Target, a Rho-GAP domain-containing protein from Mytilus galloprovincialis: MTFVNVPWEELDRGINAEGIYRIPGNKQQVEILQVKLQEDPNVDIRSLDIQVNTVATVLKSFFKDTEPLIPPNLQEELLEAAEKYVENREAGKEPEIPEKSTRLLGIRGVLRKISPVNYEVLKYFITHLNELSQHKDKHSMDSRNLALCLWPTILRMDFSSYDKMAQSTKIPGEVIQTLIDQCGFFFHGEPEC

Starting minibinder: MIFKYIKMFLIALDAMIDIAKAMRKDDGDGEELEEEIYDILIKSLKKMVKFQREVEKEEEKEQ

Co-folded model of the target and the binder:
């Protein structure tokens, strides 16, 4: 998960959310916490004198072995569909369909290739995020912020290549934001907003 | 397996919402914010560990 573009950068006071997530926990502390949790799930974690980024690292490790909802080849197609809209606009092509609709149709075409089970899970998550974004005054989380915080979790991109993706990583967040904002179009048979 | 993924995602989502709430209340005291985030992550981790143990028990019964 990346917080490079998270809204938390305005809160730069020593350790911020970006630092907590980006700086991996000390390997020895991670192992200590994992062993203690295996022995007693109710252990007093604060008593172990373990840094907060270590806790975050152990939490992230639970997702390490799960299969991604969208397989990597479809993730690549999804990002390409989102980028193709920008390329066509810059080339001055004259599509009969509005540029926004062309991008949405491309994205939807990729989503239709996802297995039926994973599609229903994705539909569930995005529908839930859409509902949260409509109540942003209570939760401080509009669709942009939700997408920025959650796109690595939803897409499960390879963390080892994280730095290489930073130069072009706005597209994954924008795709997730688009899924949230256009949830009715993608998952509920409704027209685009 | 699908319910495991949904439950894990919801646990992480609850943590992210709580962190966002803590950041909106922050008056610039980074140590207080870090303490709140620490508590949120600990709570989320305990839920995840308990859930993982329940999954392991169910898998043993199915064998």
């Amino acid at each position: 998960m990346t917080f490079v573009n998270v809204p938390w950068e305005e809160l730069d006071r020593g350790i911020n959310a970006e630092g907590i997530y980006r700086i991996p926990g000390n390997k020895q502390q991670v192992e200590i916490l994992q062993v203690k949790l295996q022995e007693d799930p109710n252990v007093d974690i604060r008593s172990l004198d373990i840094q907060v980024n270590t806790v975050a690292t152990v939490l992230k490790s639970f997702f390490k072995d799960t299969e991604p909802l969208i397989p990597p080849n479809l993730q690549e197609e999804l990002l390409e569909a989102a980028e193709k809209y920008v390329e066509n606009r810059e080339a001055g092509k004259e599509p009969e369909i509005p540029e926004k609709s062309t991008r949405l149709l491309g994205i939807r075409g990729v989503l239709r290739k996802i297995s039926p089970v994973n599609y229903e899970v994705l539909k569930y998550f995005i529908t839930h995020l859409n509902e949260l974004s409509q109540h942003k005054d209570k939760h401080s989380m509009d669709s942009r912020n939700l997408a920025l915080c959650l796109w690595p979790t939803i897409l499960r991109m390879d963390f080892s290549s994280y730095d290489k993706m930073a130069q072009s990583t706005k597209i994954p967040g924008e795709v997730i934001q688009t899924l949230i904002d256009q949830c009715g179009f993608f998952f509920h048979g409704e027209p685009e907003c | 397996m699908i319910f495991k993924y949904i439950k894990m995602f919801l646990i992480a989502l609850d943590a992210m919402i709580d962190i966002a709430k803590a950041m909106r209340k922050d008056d610039g005291d980074g140590e207080e914010l870090e303490e709140e985030i620490y508590d949120i992550l600990i709570k989320s981790l305990k839920k995840m560990v308990k859930f993982q143990r329940e999954v392991e028990k169910e898998e043993e019964k199915e064998q």

All structures and binding effects here are computed; none are measured.

## Trial 1: L45Y

If L45Y is applied to the starting design, predicted binding drops sharply. The binder's L45, on helix 2, sits among target L33, L37, V55, V58, L59 and F62. With tyrosine, the model finds no reliable binding arrangement. A rigid ring tipped with a hydroxyl probably fits this hydrophobic pocket poorly. The starting design remains the current lead.

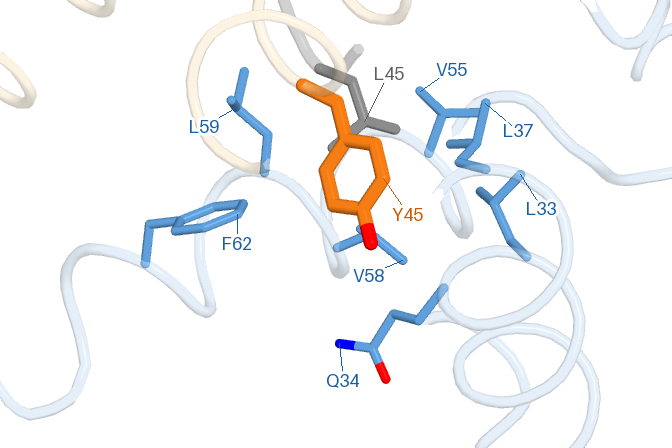
L45Y near target L33, L37, V55, L59 and F62, with the old side chain gray, the new one orange and target residues blue. Each close-up shows one of several predicted models, with close polar atoms joined by dashes; a bond that most other predictions lack is treated as absent in the text.

## Trial 2: I2E/A12F

Computed against the current lead, I2E/A12F is positive for binding. On helix 1, the binder's A12 reaches only target F63, while phenylalanine also meets Y21, L59 and T153. Near the binder's N-terminus, E2 gives up isoleucine's contacts with target V117 and V121. The ring plausibly fills empty space, though neither swap is tested alone. Both carry forward.

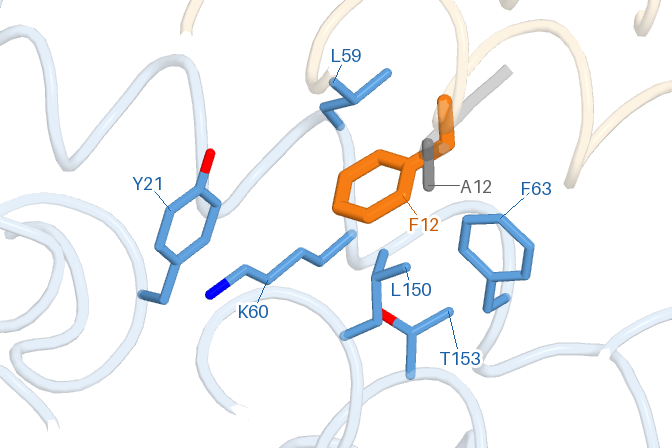
A12F with target Y21, L59, F63 and T153.

## Trial 3: M48F

I read M48F as a large loss for predicted binding. The binder's M48, on helix 2, lies against target L59, F62 and F63; the variant has no dependable placement. Methionine can bend around these side chains, whereas a stiff ring may crowd them. M48 stays.

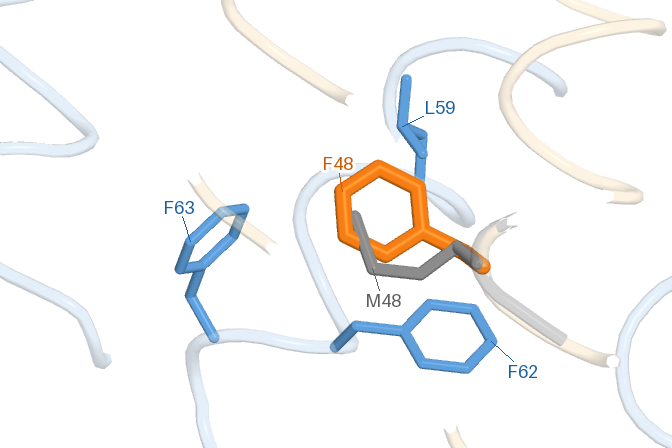
M48F with target L59, F62 and F63, the variant laid onto the earlier design's pose.

## Trial 4: I42V

Once I42V is made, the binder is expected to grip about as tightly as the current lead. The shorter side chain keeps target I45 but loses R46, and binder I37 leaves target I20. These contacts appear to matter little. The swap is not kept.

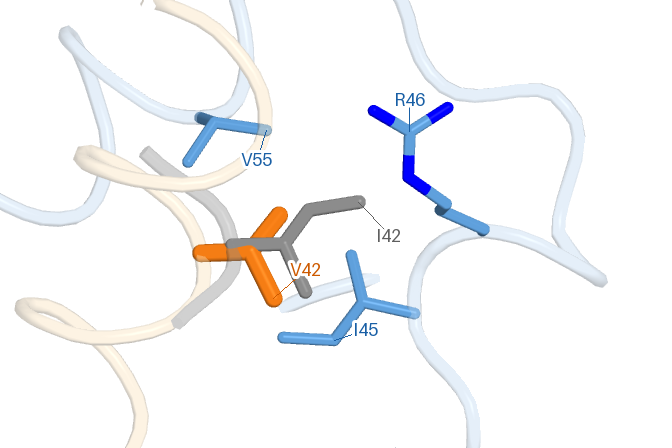
I42V with target I45, R46 and V55.

## Trial 5: A20L

The binder carrying A20L outperforms the current lead in modelled binding. Alanine, late in helix 1, touches only target M141; leucine extends to W8, L132 and L146 as well, apparently filling a hydrophobic hollow. Nearby, binder M16 gains target F125 and binder I17 gains Y124, suggesting that the helix settles more snugly. This becomes the current lead.

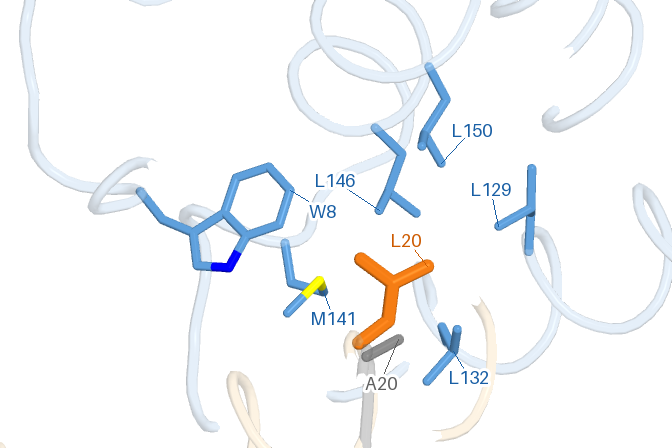
A20L with target W8, L132, M141 and L146, the old binder laid onto the new pose.

## Trial 6: I6R/F12S/M23L

For I6R/F12S/M23L, the predicted call is much worse. Serine at binder position 12 hydrogen-bonds to target Y21 and keeps F63, but loses the ring's contacts with L59, K60 and T153. Binder position 6 shifts from target V117 to V121, and position 23 from W8 to L11. Losing the ring is a likely cost, as is putting a charge against valine, but the effects cannot be separated. All three are discarded.

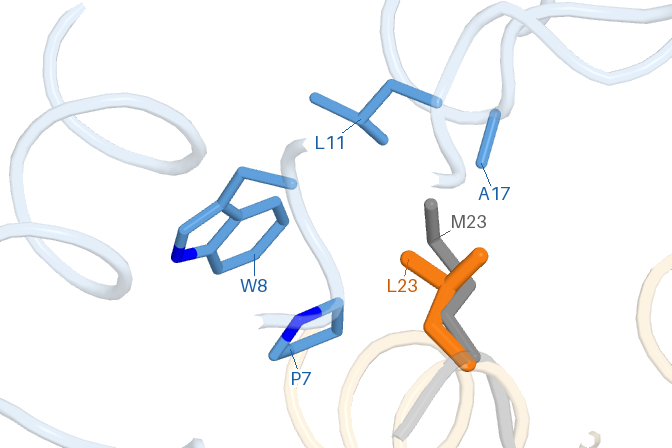
M23L with target W8 and L11, the old binder laid onto the new pose.

## Trial 7: I17V/Y38H/L41M

With I17V/Y38H/L41M applied, predicted binding falls steeply. In the current lead, I17 rests against target Y124, F125 and H128, and L41 against V55 and A56. Binder Y38 meets target R46, V52 and V55 and hydrogen-bonds to the I50 backbone, a bond the shorter histidine may not reach. The variant yields no trustworthy complex, so the cause stays uncertain. None is kept.

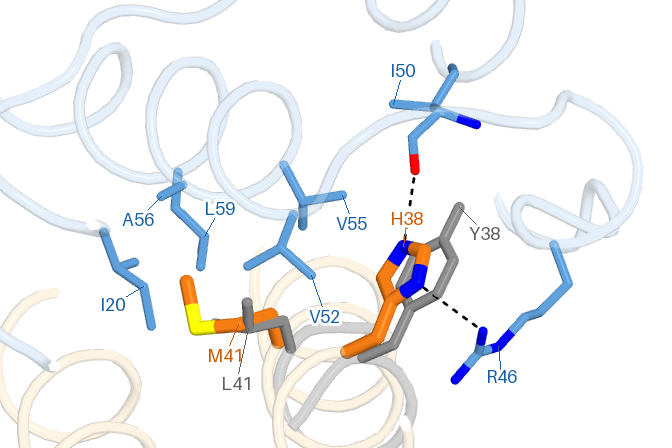
Y38H/L41M with target R46, I50, V52, V55 and A56.

## Trial 8: F9W

Against the current lead, F9W computes as favorable for binding. The binder's F9 touches target F63 and L69. Tryptophan leaves F63, keeps L69, adds P68 and R156, and hydrogen-bonds to the E67 backbone, which phenylalanine's ring cannot do. Binder M1, Y5 and M8 also pick up contacts with target T66 or E67. Closer engagement of this loop may explain the gain. W9 carries forward.

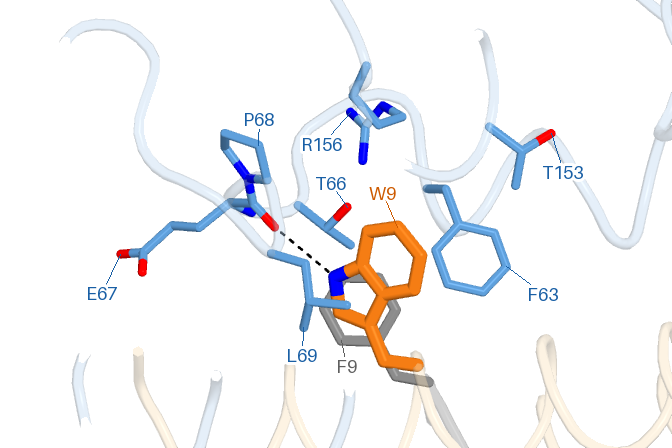
F9W with target F63, E67, P68, L69 and R156.

## Trial 9: K46Q

As I see it, K46Q is a non-event for predicted binding. On helix 2, the binder trades lysine's contact with target I45 for a hydrogen bond to the V43 backbone. The exchange seems even, perhaps because water competes for such bonds. K46 stays.

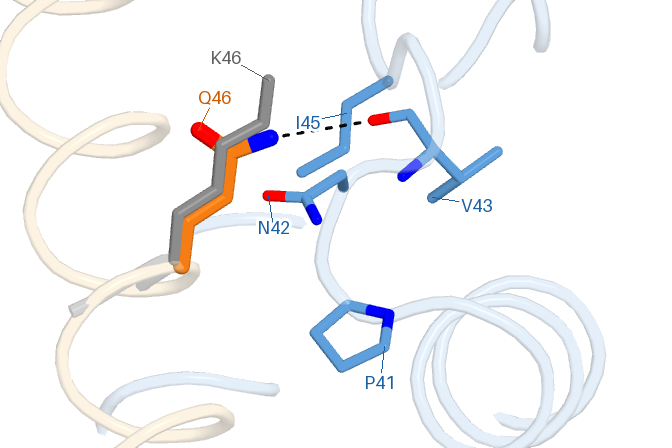
K46Q with target V43 and I45.

## Trial 10: S44G/K46Q/K50R

After S44G/K46Q/K50R, the modelled grip is about as tight as the current lead's. Binder Q46 repeats its bond to the target V43 backbone, and R50 hydrogen-bonds to target N42 just as lysine does. Binder position 44 only grazes target L59 either way. The current lead is unchanged.

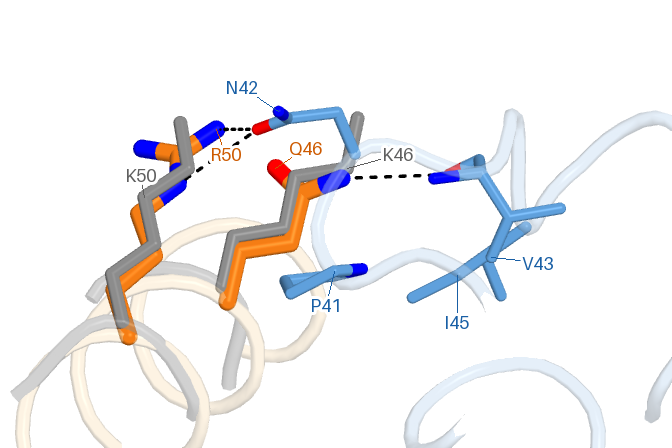
K46Q/K50R with target N42, V43 and I45.

## Trial 11: I17V/E34Q

The binder with I17V/E34Q underperforms the current lead in predicted binding. Valine keeps target F125 and H128 but loses Y124, as does binder L10. Binder position 34 skims target V52 both before and after, so the shorter side chain at 17 is the likelier cause. Neither swap is kept.

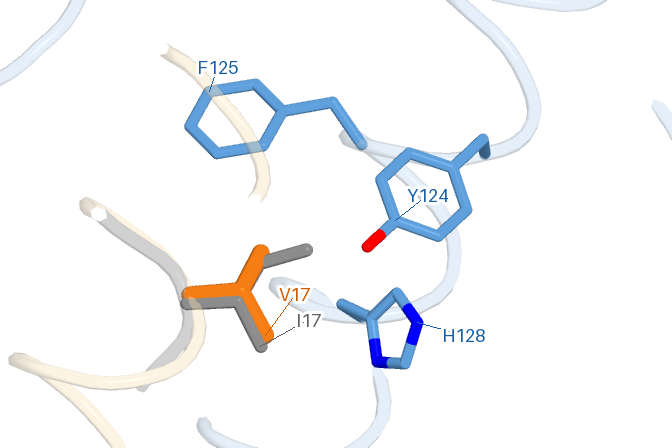
I17V with target Y124, F125 and H128.

## Trial 12: K21R/E36R

The computed call on K21R/E36R is no real difference. The binder's K21 only brushes target H128 and L132, while arginine hydrogen-bonds to H128. Binder L20 loses target M141, and binder position 36 has no lasting target contact with either charge. The pair is set aside.

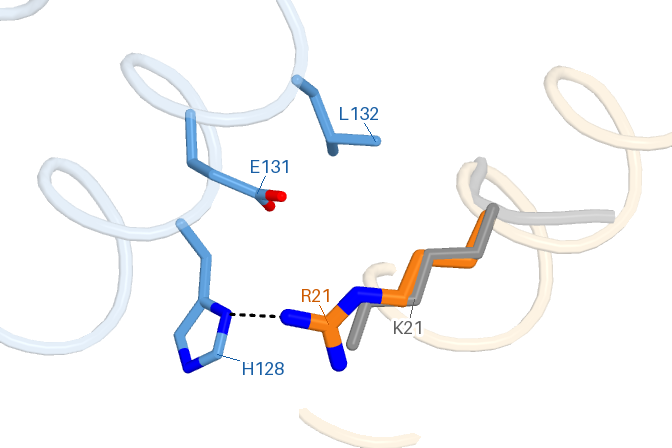
K21R with target H128, E131 and L132.

## Trial 13: K21R

If K21R is applied alone, predicted binding stays flat. Binder R21 again bonds to target H128, and both it and binder R24 form salt bridges with target E131. These links bring no clear benefit, possibly because the charges are already well hydrated. The current lead stands.

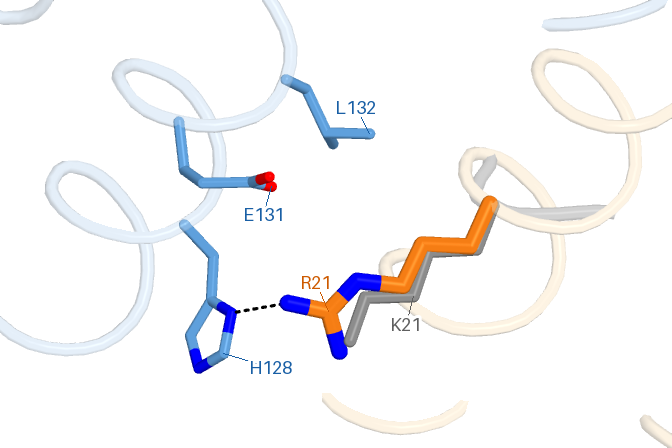
K21R with target H128, E131 and L132.

## Trial 14: W9I/K21R/K25D

Computed against the current lead, W9I/K21R/K25D comes out positive for binding. Isoleucine gives up tryptophan's bond to target E67 and its contacts with P68 and R156, settling instead against F63, T66 and L69. Binder R21 bonds to target H128, and binder position 25 stays clear of the target. Binder M23 gains target F3, while binder F12 loses T153.

K21R is neutral alone, which points toward W9I, K25D or the combination, but the contacts do not settle it. Evidently the tryptophan's hydrogen bond is dispensable in this setting. All three carry forward.

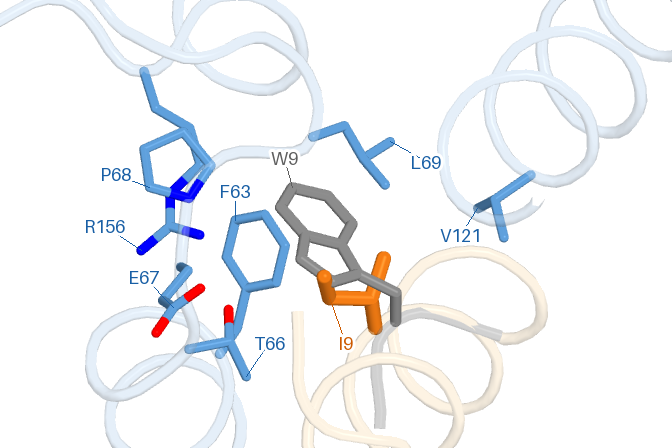
W9I with target F63, T66, E67, P68, L69 and R156.

## Trial 15: R24Q/D26E/L45F

I take R24Q/D26E/L45F to be a heavy loss for predicted binding. Phenylalanine at binder position 45 keeps target L33, L37 and V58 and gains V55, but loses L59 and F62. Binder Y38, I42 and V49 shed contacts too, as though the ring props helix 2 away. Binder Q24 gains backbone-mediated bonds with target L132 and K138, while E26 loses the backbone bond that D26 makes to K138. The L45Y result makes the ring the main suspect, though it is not isolated here. None is kept.

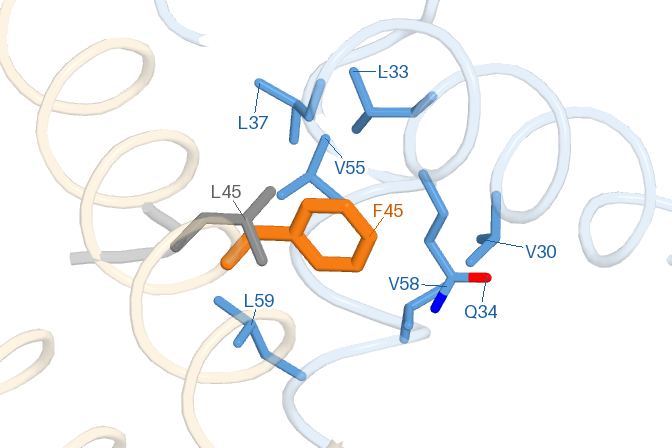
L45F with target L33, L37, V55, V58 and L59.

## Trial 16: I17T

Once I17T is made, the binder is predicted to hold more loosely than the current lead. Threonine retains target H128 but loses Y124 and F125, and binder M23 slips off target F3. Together with the valine variants, this suggests that the aromatic patch needs isoleucine's full hydrophobic reach. I17 stays.

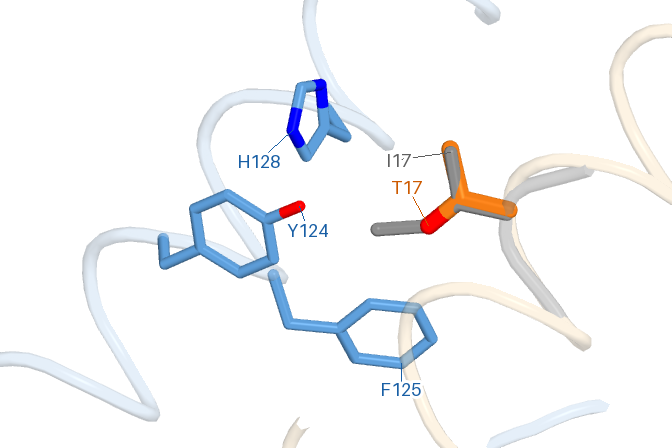
I17T with target Y124, F125 and H128.

## Trial 17: M23R

Carrying M23R, the binder trails the current lead in modelled binding. M23, near the end of helix 1, lies against target F3 and makes a backbone hydrogen bond to H139. Arginine loses both and only glances off target W8, L11, K138 and M141. A charged tip probably suits this largely nonpolar corner poorly. M23 stays.

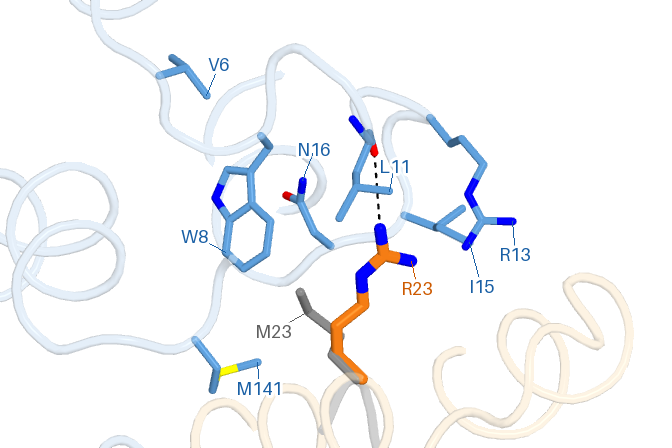
M23R with target W8, L11 and M141.

## Final design

The overall best comes from trial 14 and differs from the start by I2E/F9I/A12F/A20L/K21R/K25D. It is predicted to bind far better, with a confidently modelled interface.

Final sequence: MEFKYIKMILIFLDAMIDILRAMRDDDGDGEELEEEIYDILIKSLKKMVKFQREVEKEEEKEQ

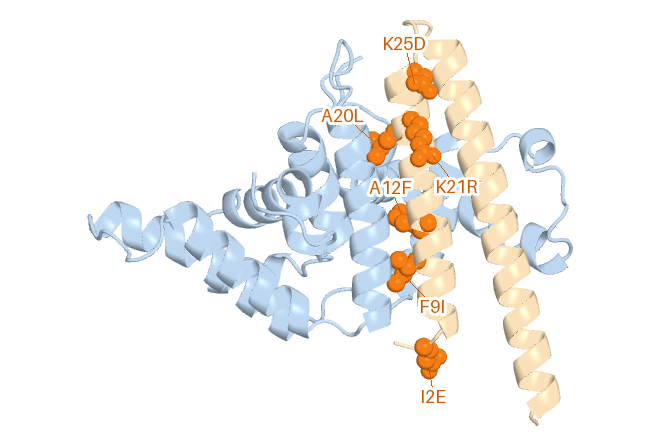
The final complex, with the target pale blue, the binder pale orange and side chains that differ from the start as orange spheres.

## What this target wants

The predictions favor well-fitted hydrophobic side chains along both binder helices. On helix 1, that means leucine at 20 for target L132 and L146, isoleucine at 17 for Y124 and F125, and methionine at 23 beside F3. Phenylalanine at 12, against target L59 and F63, also looks useful, although it changes only alongside other swaps. Position 9, by the target's T66–L69 loop, accommodates either tryptophan or isoleucine.

On helix 2, the predictions favor leucine at 45 and methionine at 48 against target L59 and F62. Binder Y38 and L41, beside target V55, are best retained on less direct evidence. Binder E35 and D39 form salt bridges with target R46, but their value is untested.

The models disfavor aromatic rings at binder positions 45 and 48, smaller or polar side chains at 17, and arginine at 23. New polar bonds from binder positions 21 and 46 bring little predicted benefit by themselves.